# Mutating a minibinder against a bacterial dehydratase

The target is a dehydratase from Gammaproteobacteria.

Target sequence: MKKTLWIDPEHPCLPGHFPGQPVVPGVLLLDAVQAALEEELGQMHALRLVQVKFLRPLLPAQAAQLTLEPSGKGGWRFHIQHGDESIARGEVMAS

Starting minibinder: MEDFTVEIPLKVFRRFLDIFIEYLKNNGKPEEAYKALRELLKSDDEEVRKSALVLFYFYFLAQ

A model of the two together, with the target as the first chain:
Amino acid sequence: MKKTLWIDPEHPCLPGHFPGQPVVPGVLLLDAVQAALEEELGQMHALRLVQVKFLRPLLPAQAAQLTLEPSGKGGWRFHIQHGDESIARGEVMAS
Amino acid sequence: MEDFTVEIPLKVFRRFLDIFIEYLKNNGKPEEAYKALRELLKSDDEEVRKSALVLFYFYFLAQ
Repeated sequence: MKKTLWIDPEHPCLPGHFPGQPVVPGVLLLDAVQAALEEELGQMHALRLVQVKFLRPLLPAQAAQLTLEPSGKGGWRFHIQHGDESIARGEVMAS
Repeated sequence: MEDFTVEIPLKVFRRFLDIFIEYLKNNGKPEEAYKALRELLKSDDEEVRKSALVLFYFYFLAQ
């Protein structure tokens, strides 16, 4: 699946992360991945993370694309990118 | 922490998000956030402690 991620520059998490230089927190990106995986599966109780890497910061109002694809091991590979720049990638599983 | 595997119960994930989003909305008085994180780190459940450390790491990883 593919989804567009866009974090409103007025998102409540940004004033403290970081004052004067807003950056989307990595845990908020994981929240988007979890929500996309739950949409695919219907219900989940835990999120298993495998080899998750944050490669570049994502700024507010930068459009990002989340790609979520089945892996060969019963999990799901995710990739978040802004244009040609990788923001985050890894593998997730639902329990 | 390049090659790791961790399982995070969604209840712990949501609790963490609620605490830190509320803290960040108030322009960050870090003492309350660290107090809440410290309590999670002192849990007698190893999975809760491990999840809190991973979430704290991911929270501050955007460099």

Every structure and binding outcome here is an in silico prediction, not a measurement.

## 1. P9→T/R14→Y

Would the binder mutations P9→T/R14→Y disrupt binding to the target?

Result: Yes, predicted binding falls below that of the reference, the best design so far, which for now is the starting one. In the binder's first helix, R14 forms a salt bridge with target D31 and a hydrogen bond with Q34, while strand residue P9 only grazes the target. The mutant has no reliable pose. Losing arginine's charge is a plausible cause, though the two mutations cannot be separated.

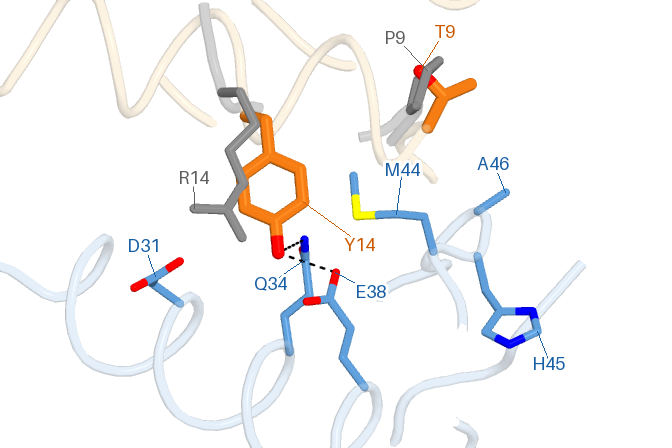
P9→T/R14→Y near target D31, Q34 and H45, with old side chains gray, new ones orange and target residues blue. Dashes in these pictures mark polar contacts in a single prediction; some don't hold up in repeat predictions, and the text doesn't count them.

## 2. F13→I

Does the F13→I mutant still hold onto the target as well as before?

Result: No, it is predicted to hold on less well. F13, in the binder's first helix, rests against target L30 and D31. With isoleucine, no dependable placement emerges; the shorter, branched side chain may not fill the ring's space.

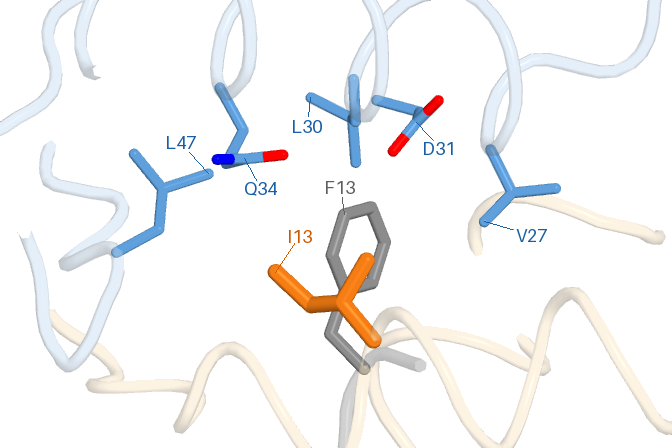
F13→I beside target V27, L30 and D31.

## 3. L17→D

Would L17→D make a stronger or weaker binder?

Result: Weaker, by prediction. One helical turn further along, binder L17 lies against target V27 and D31. The mutant's pose is uncertain, but aspartate would put a negative charge beside both a greasy valine and another acid, probably a poor match.

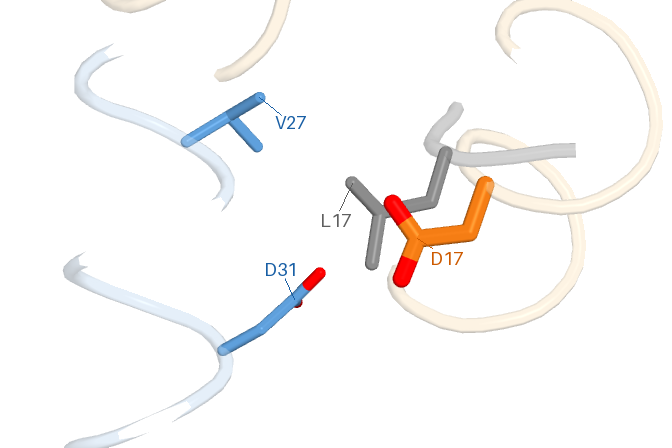
L17→D facing target V27 and D31.

## 4. L24→I

Does L24→I improve or worsen binding?

Result: Neither; the prediction looks neutral, and the reference stays. Late in the first helix, binder L24 touches target C13, G16 and H17, with a backbone hydrogen bond to G16. Isoleucine keeps only the C13 contact. New contacts elsewhere may compensate, including binder I21 with target H11 and binder F58 with target G26 and V27.

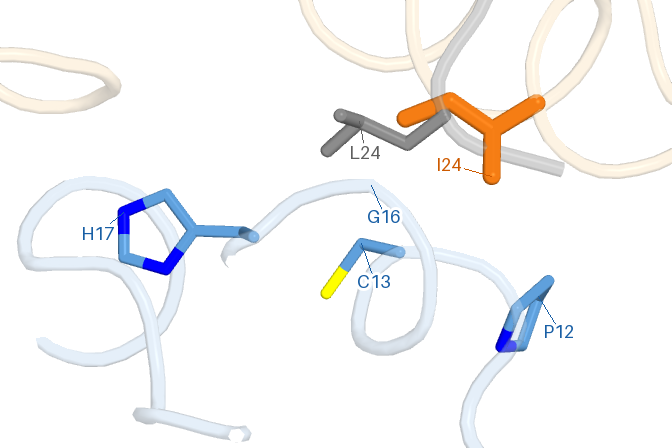
L24→I beside target C13, G16 and H17.

## 5. F4→L/L61→M

What verdict would you give F4→L/L61→M?

Result: Neutral; computed binding is flat, and neither mutation is kept. Binder loop residue F4 shares a backbone hydrogen bond with target Q51, whereas leucine merely brushes L49 and V50. Position 61, in the binder's third helix, makes no lasting contact with either side chain. Both sites seem peripheral.

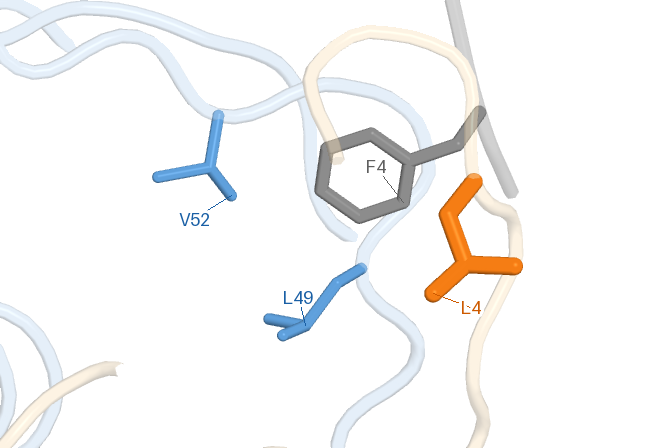
F4→L near target L49 and V52.

## 6. E7→I/F13→W

Does E7→I/F13→W weaken or strengthen the association?

Result: It is predicted to do neither, so the reference stands. Binder W13 retains the packing against target L30 and D31, reaches L47 and hydrogen-bonds to D31. In the binder's strand, I7 loses glutamate's hydrogen bond to target S95, and V6 lets go of target L49. A larger aromatic seems to fit at 13, though gains and losses may be cancelling.

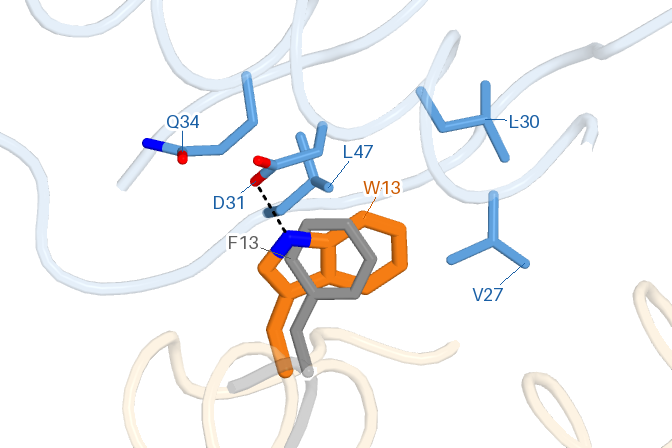
F13→W among target L30, D31 and L47.

## 7. F58→L/A62→E

Would F58→L/A62→E disrupt binding?

Result: No, modelled binding looks undisturbed, and the reference is unchanged. From the third helix, binder F58 covers hydrophobic target residues L30, L49, V52 and F54, a patch that leucine scarcely reaches. In the binder's closing loop, E62 goes beyond alanine's faint contact, touching target P25 and hydrogen-bonding to the G26 backbone. That may offset the missing ring.

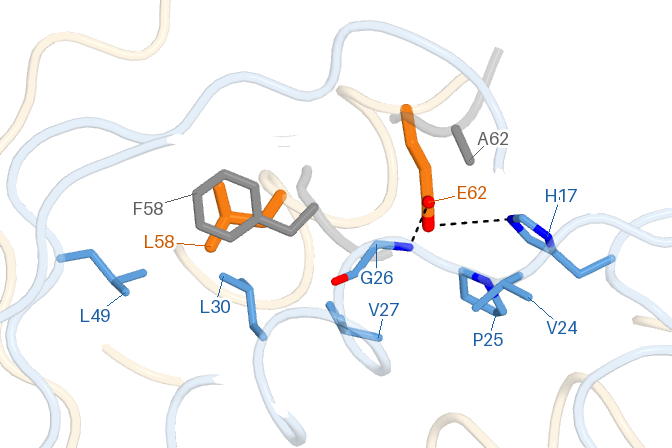
F58→L/A62→E near target P25, G26, L30 and L49.

## 8. P9→N/L10→T

Does the P9→N/L10→T mutant hold on as well as the reference?

Result: Yes, and far better in the prediction. It becomes the new reference. At the start of the first helix, binder T10 keeps leucine's contacts with target Q34, M44, H45 and A46, and adds hydrogen bonds to the M44 and H45 backbone. Binder N9, like proline, only skims target H45.

Elsewhere, binder E7, I8 and F20 gain packing against target R48, L47 and C13, respectively, while a few contacts disappear. Threonine's hydroxyl suits exposed backbone, and removing proline may relax the strand, but neither mutation can claim the credit alone.

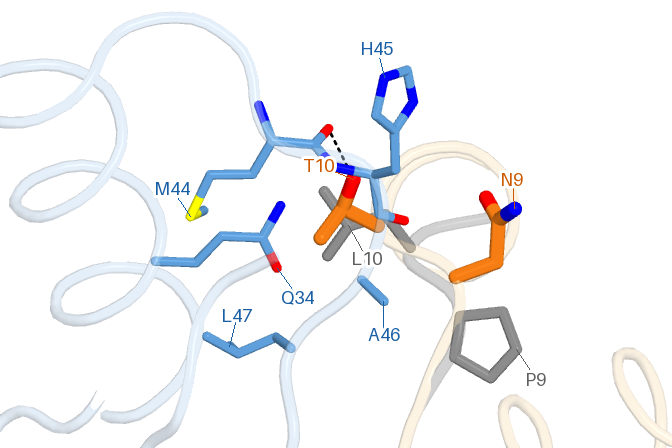
P9→N/L10→T beside target Q34, M44, H45 and A46.

## 9. L55→Y

With L55→Y, would you expect a stronger or weaker binder?

Result: Much weaker, according to the prediction. Binder L55, in the third helix, leans on target V27, and so does tyrosine. The contacts do not explain the drop, although a bulky, polar-tipped ring may be hard to accommodate here.

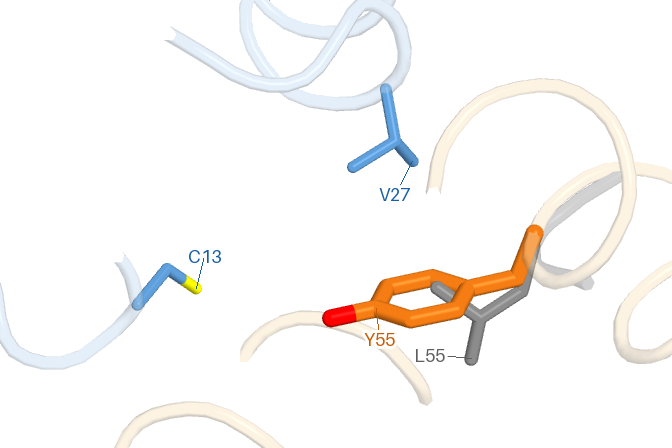
L55→Y near target C13 and V27.

## 10. E7→L/F58→W

Can you tell whether E7→L/F58→W improves or worsens binding?

Result: It greatly worsens predicted binding, leaving no trustworthy pose. In the reference, binder E7 lies against target A46 and R48. Binder F58 nestles among target V27, L30, V52 and F54, with backbone hydrogen bonds to G26 and V27. Tryptophan may be too large for that site, though losing the acid beside target R48 could also matter.

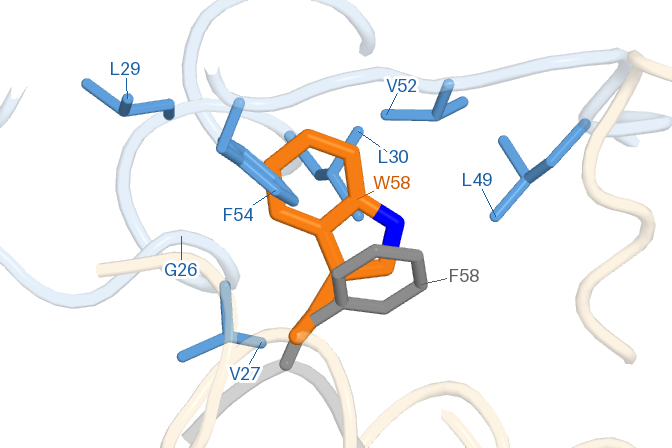
F58→W laid onto the earlier design's pose, among target V27, L30, V52 and F54.

## 11. Y59→L/Q63→Y

What is your verdict on Y59→L/Q63→Y?

Result: Unfavourable; computed binding drops sharply. Binder Y59, in the third helix, spans target C13, H17, P25 and V27 and hydrogen-bonds to the C13 backbone. Leucine gives up that bond and the packing against C13 and H17. At the binder's tip, Y63 gains contacts with target V23, F54, R56 and P57, but these do not rescue the mutant. The lost ring at 59 is a likely, unproven cause.

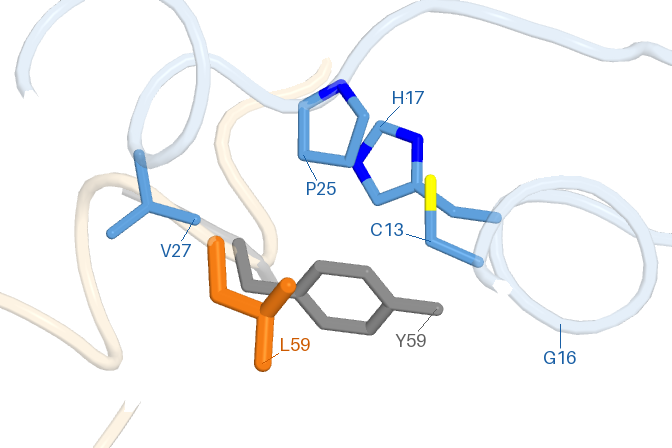
Y59→L beside target C13, H17, P25 and V27.

## 12. I8→Y/Y59→H

Does the I8→Y/Y59→H mutant weaken or strengthen the association?

Result: It does neither in the prediction, and is set aside. Binder H59 still lies against target C13, H17 and P25, despite losing the C13 hydrogen bond and the V27 contact. In the strand, binder Y8 keeps its backbone pairing with target L47, adding L49 packing and a hydrogen bond to Q34. A ring at 59 may matter more than a hydroxyl, unless Y8 is masking a loss.

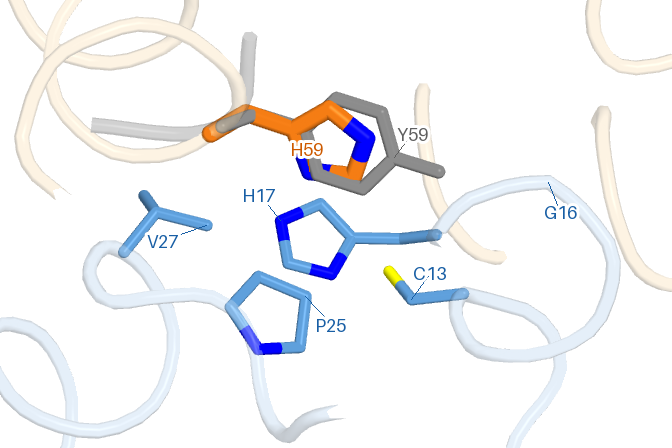
Y59→H beside target C13, H17 and P25.

## 13. F13→L/L55→I

Would F13→L/L55→I disrupt binding to the target?

Result: Yes, binding is predicted to suffer. In the reference, binder F13 and L55 press on target V27 from different helices. Afterwards, L13 only grazes target Q34, I55 hardly reaches V27, and binder F20 loses target C13. Looser hydrophobic packing is the likely reason, with each mutation's share unknown.

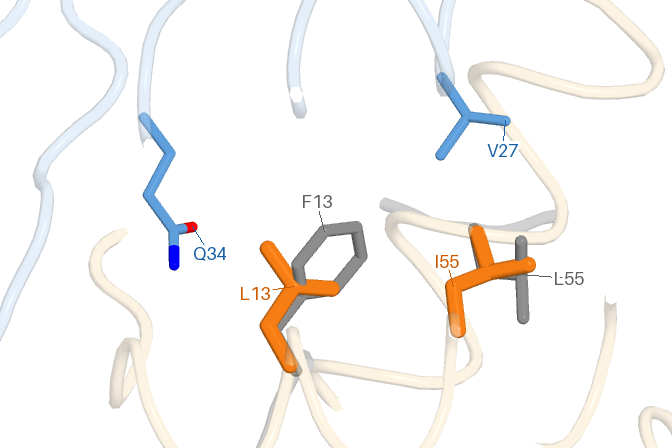
F13→L/L55→I near target V27 and Q34.

## 14. D3→N

Does the D3→N mutant still hold on as well as before?

Result: Yes, and it is predicted to hold better, so it becomes the reference. In the binder's opening loop, both aspartate and asparagine only brush target Q51. Binder F58 gains contact with target L49, while binder F4 loses its backbone bond to Q51. Removing a negative charge may help, but the contacts offer no clear explanation.

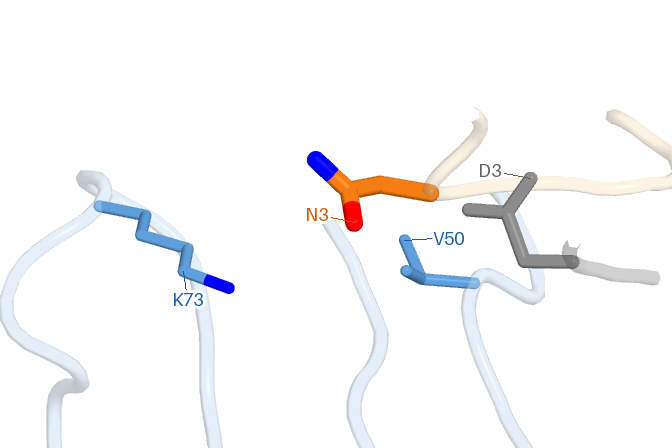
D3→N with target V50 and K73, the old binder laid onto the new pose.

## 15. N3→R/F58→Y

If N3→R/F58→Y were made, would the binder be stronger or weaker?

Result: Far weaker, as modelled. Binder R3 remains at the fringe of target Q51. Binder Y58 still covers target L30, L49, V52 and F54, but loses the V27 packing and the backbone bonds to G26 and V27. A hydroxyl in this greasy site may shift the helix, although the new charge at position 3 could contribute.

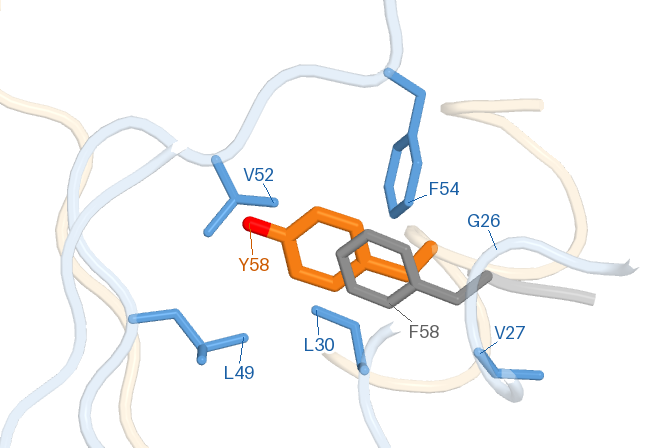
F58→Y among target G26, V27, L30, L49 and F54.

## 16. V54→Y

Does V54→Y improve or worsen binding to the target?

Result: It worsens predicted binding by a wide margin. Binder V54, in the third helix, touches target L49; tyrosine also reaches V27 and L30. Binder F58 already uses that surface, so the extra contacts may reflect crowding rather than a better fit.

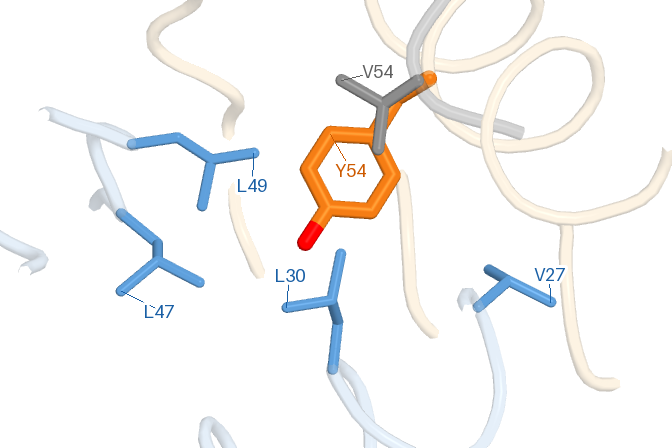
V54→Y near target V27, L30 and L49.

## 17. T10→I/A62→G

How would you judge T10→I/A62→G?

Result: Neutral; predicted binding is level, and the reference stays. Binder I10 loses threonine's side-chain hydrogen bonds, but keeps its packing and its backbone bond to target H45, and adds contact with L47. Binder G62 loses most of alanine's contact with target F54. The hydroxyl at 10 therefore seems replaceable, perhaps because isoleucine shares threonine's branching next to the backbone.

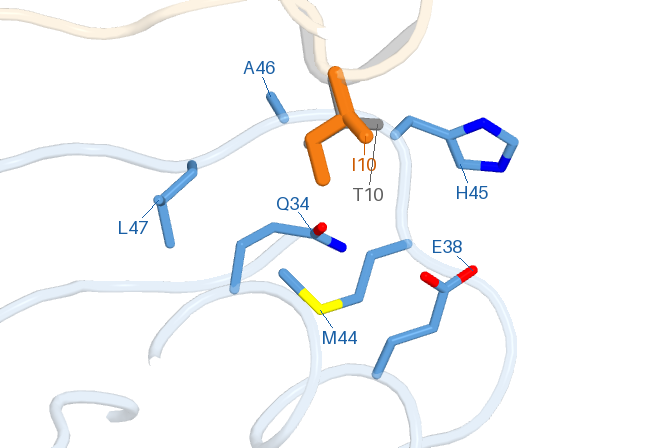
T10→I beside target Q34, M44, H45 and L47.

## 18. E7→D/A62→W

Does E7→D/A62→W weaken or strengthen the association?

Result: It is predicted to weaken it severely. The shorter binder D7 keeps glutamate's salt bridge with target R48 but no longer touches A46. Binder W62 spreads across target V52, K53 and F54, where alanine meets only F54. Tryptophan's bulk or the lost strand packing could be responsible; the contacts do not settle it.

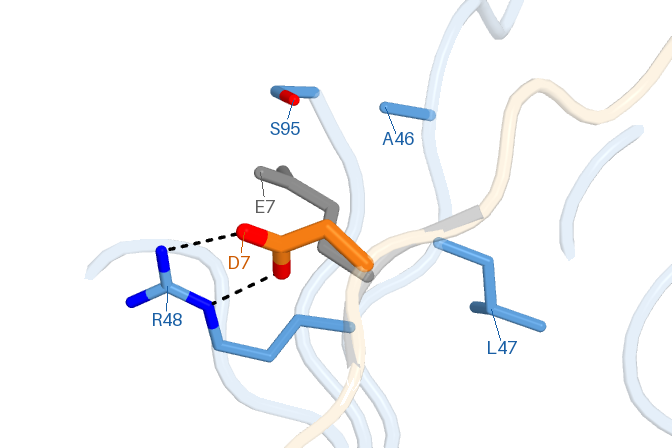
E7→D near target A46, R48 and S95.

## What this target wants

The best design is mutant 14, which carries D3→N/P9→N/L10→T. It has a confidently modelled interface and is predicted to bind far better than the start.

Final sequence: MENFTVEINTKVFRRFLDIFIEYLKNNGKPEEAYKALRELLKSDDEEVRKSALVLFYFYFLAQ

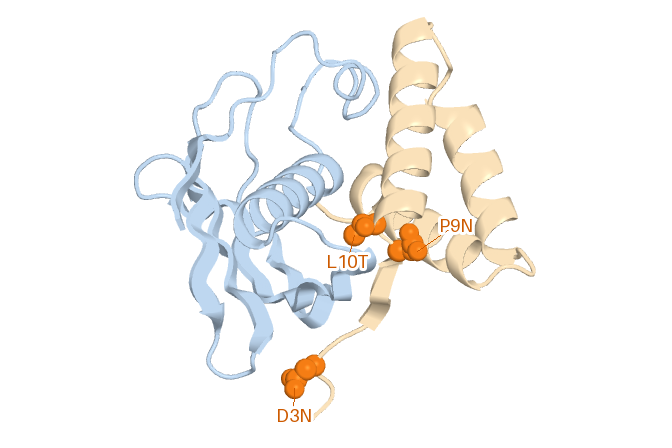
The whole final complex, with the target pale blue, the binder pale orange and the side chains that differ from the start as orange spheres.

The predictions favor a binder strand whose V6 and I8 pair backbone to backbone with target L49 and L47, with E7 beside target R48. At binder position 10, they favor threonine or isoleucine against target M44 and H45, alongside N9. Asparagine is preferred to aspartate at position 3, for unclear reasons.

Along the binder's first helix, they favor an aromatic at 13 and hydrophobic leucine at 17, near target V27 and D31. Arginine at 14, within reach of target D31 or E38, looks worth keeping.

In the third helix, they favor phenylalanine at 58 on the target's hydrophobic patch, tyrosine or histidine at 59 against target C13 and H17, and modest aliphatic side chains at 54 and 55. Leucine at 58 is tolerated in the company of E62.

The clearest things to avoid in the binder are isoleucine at 13, aspartate at 17 and tyrosine at 54 or 55. Larger rings at 58, leucine at 59 and tryptophan at 62 are also suspect, though each appears only in a double mutant. Around the target's hydrophobic patch, the predictions favor a close fit over added bulk.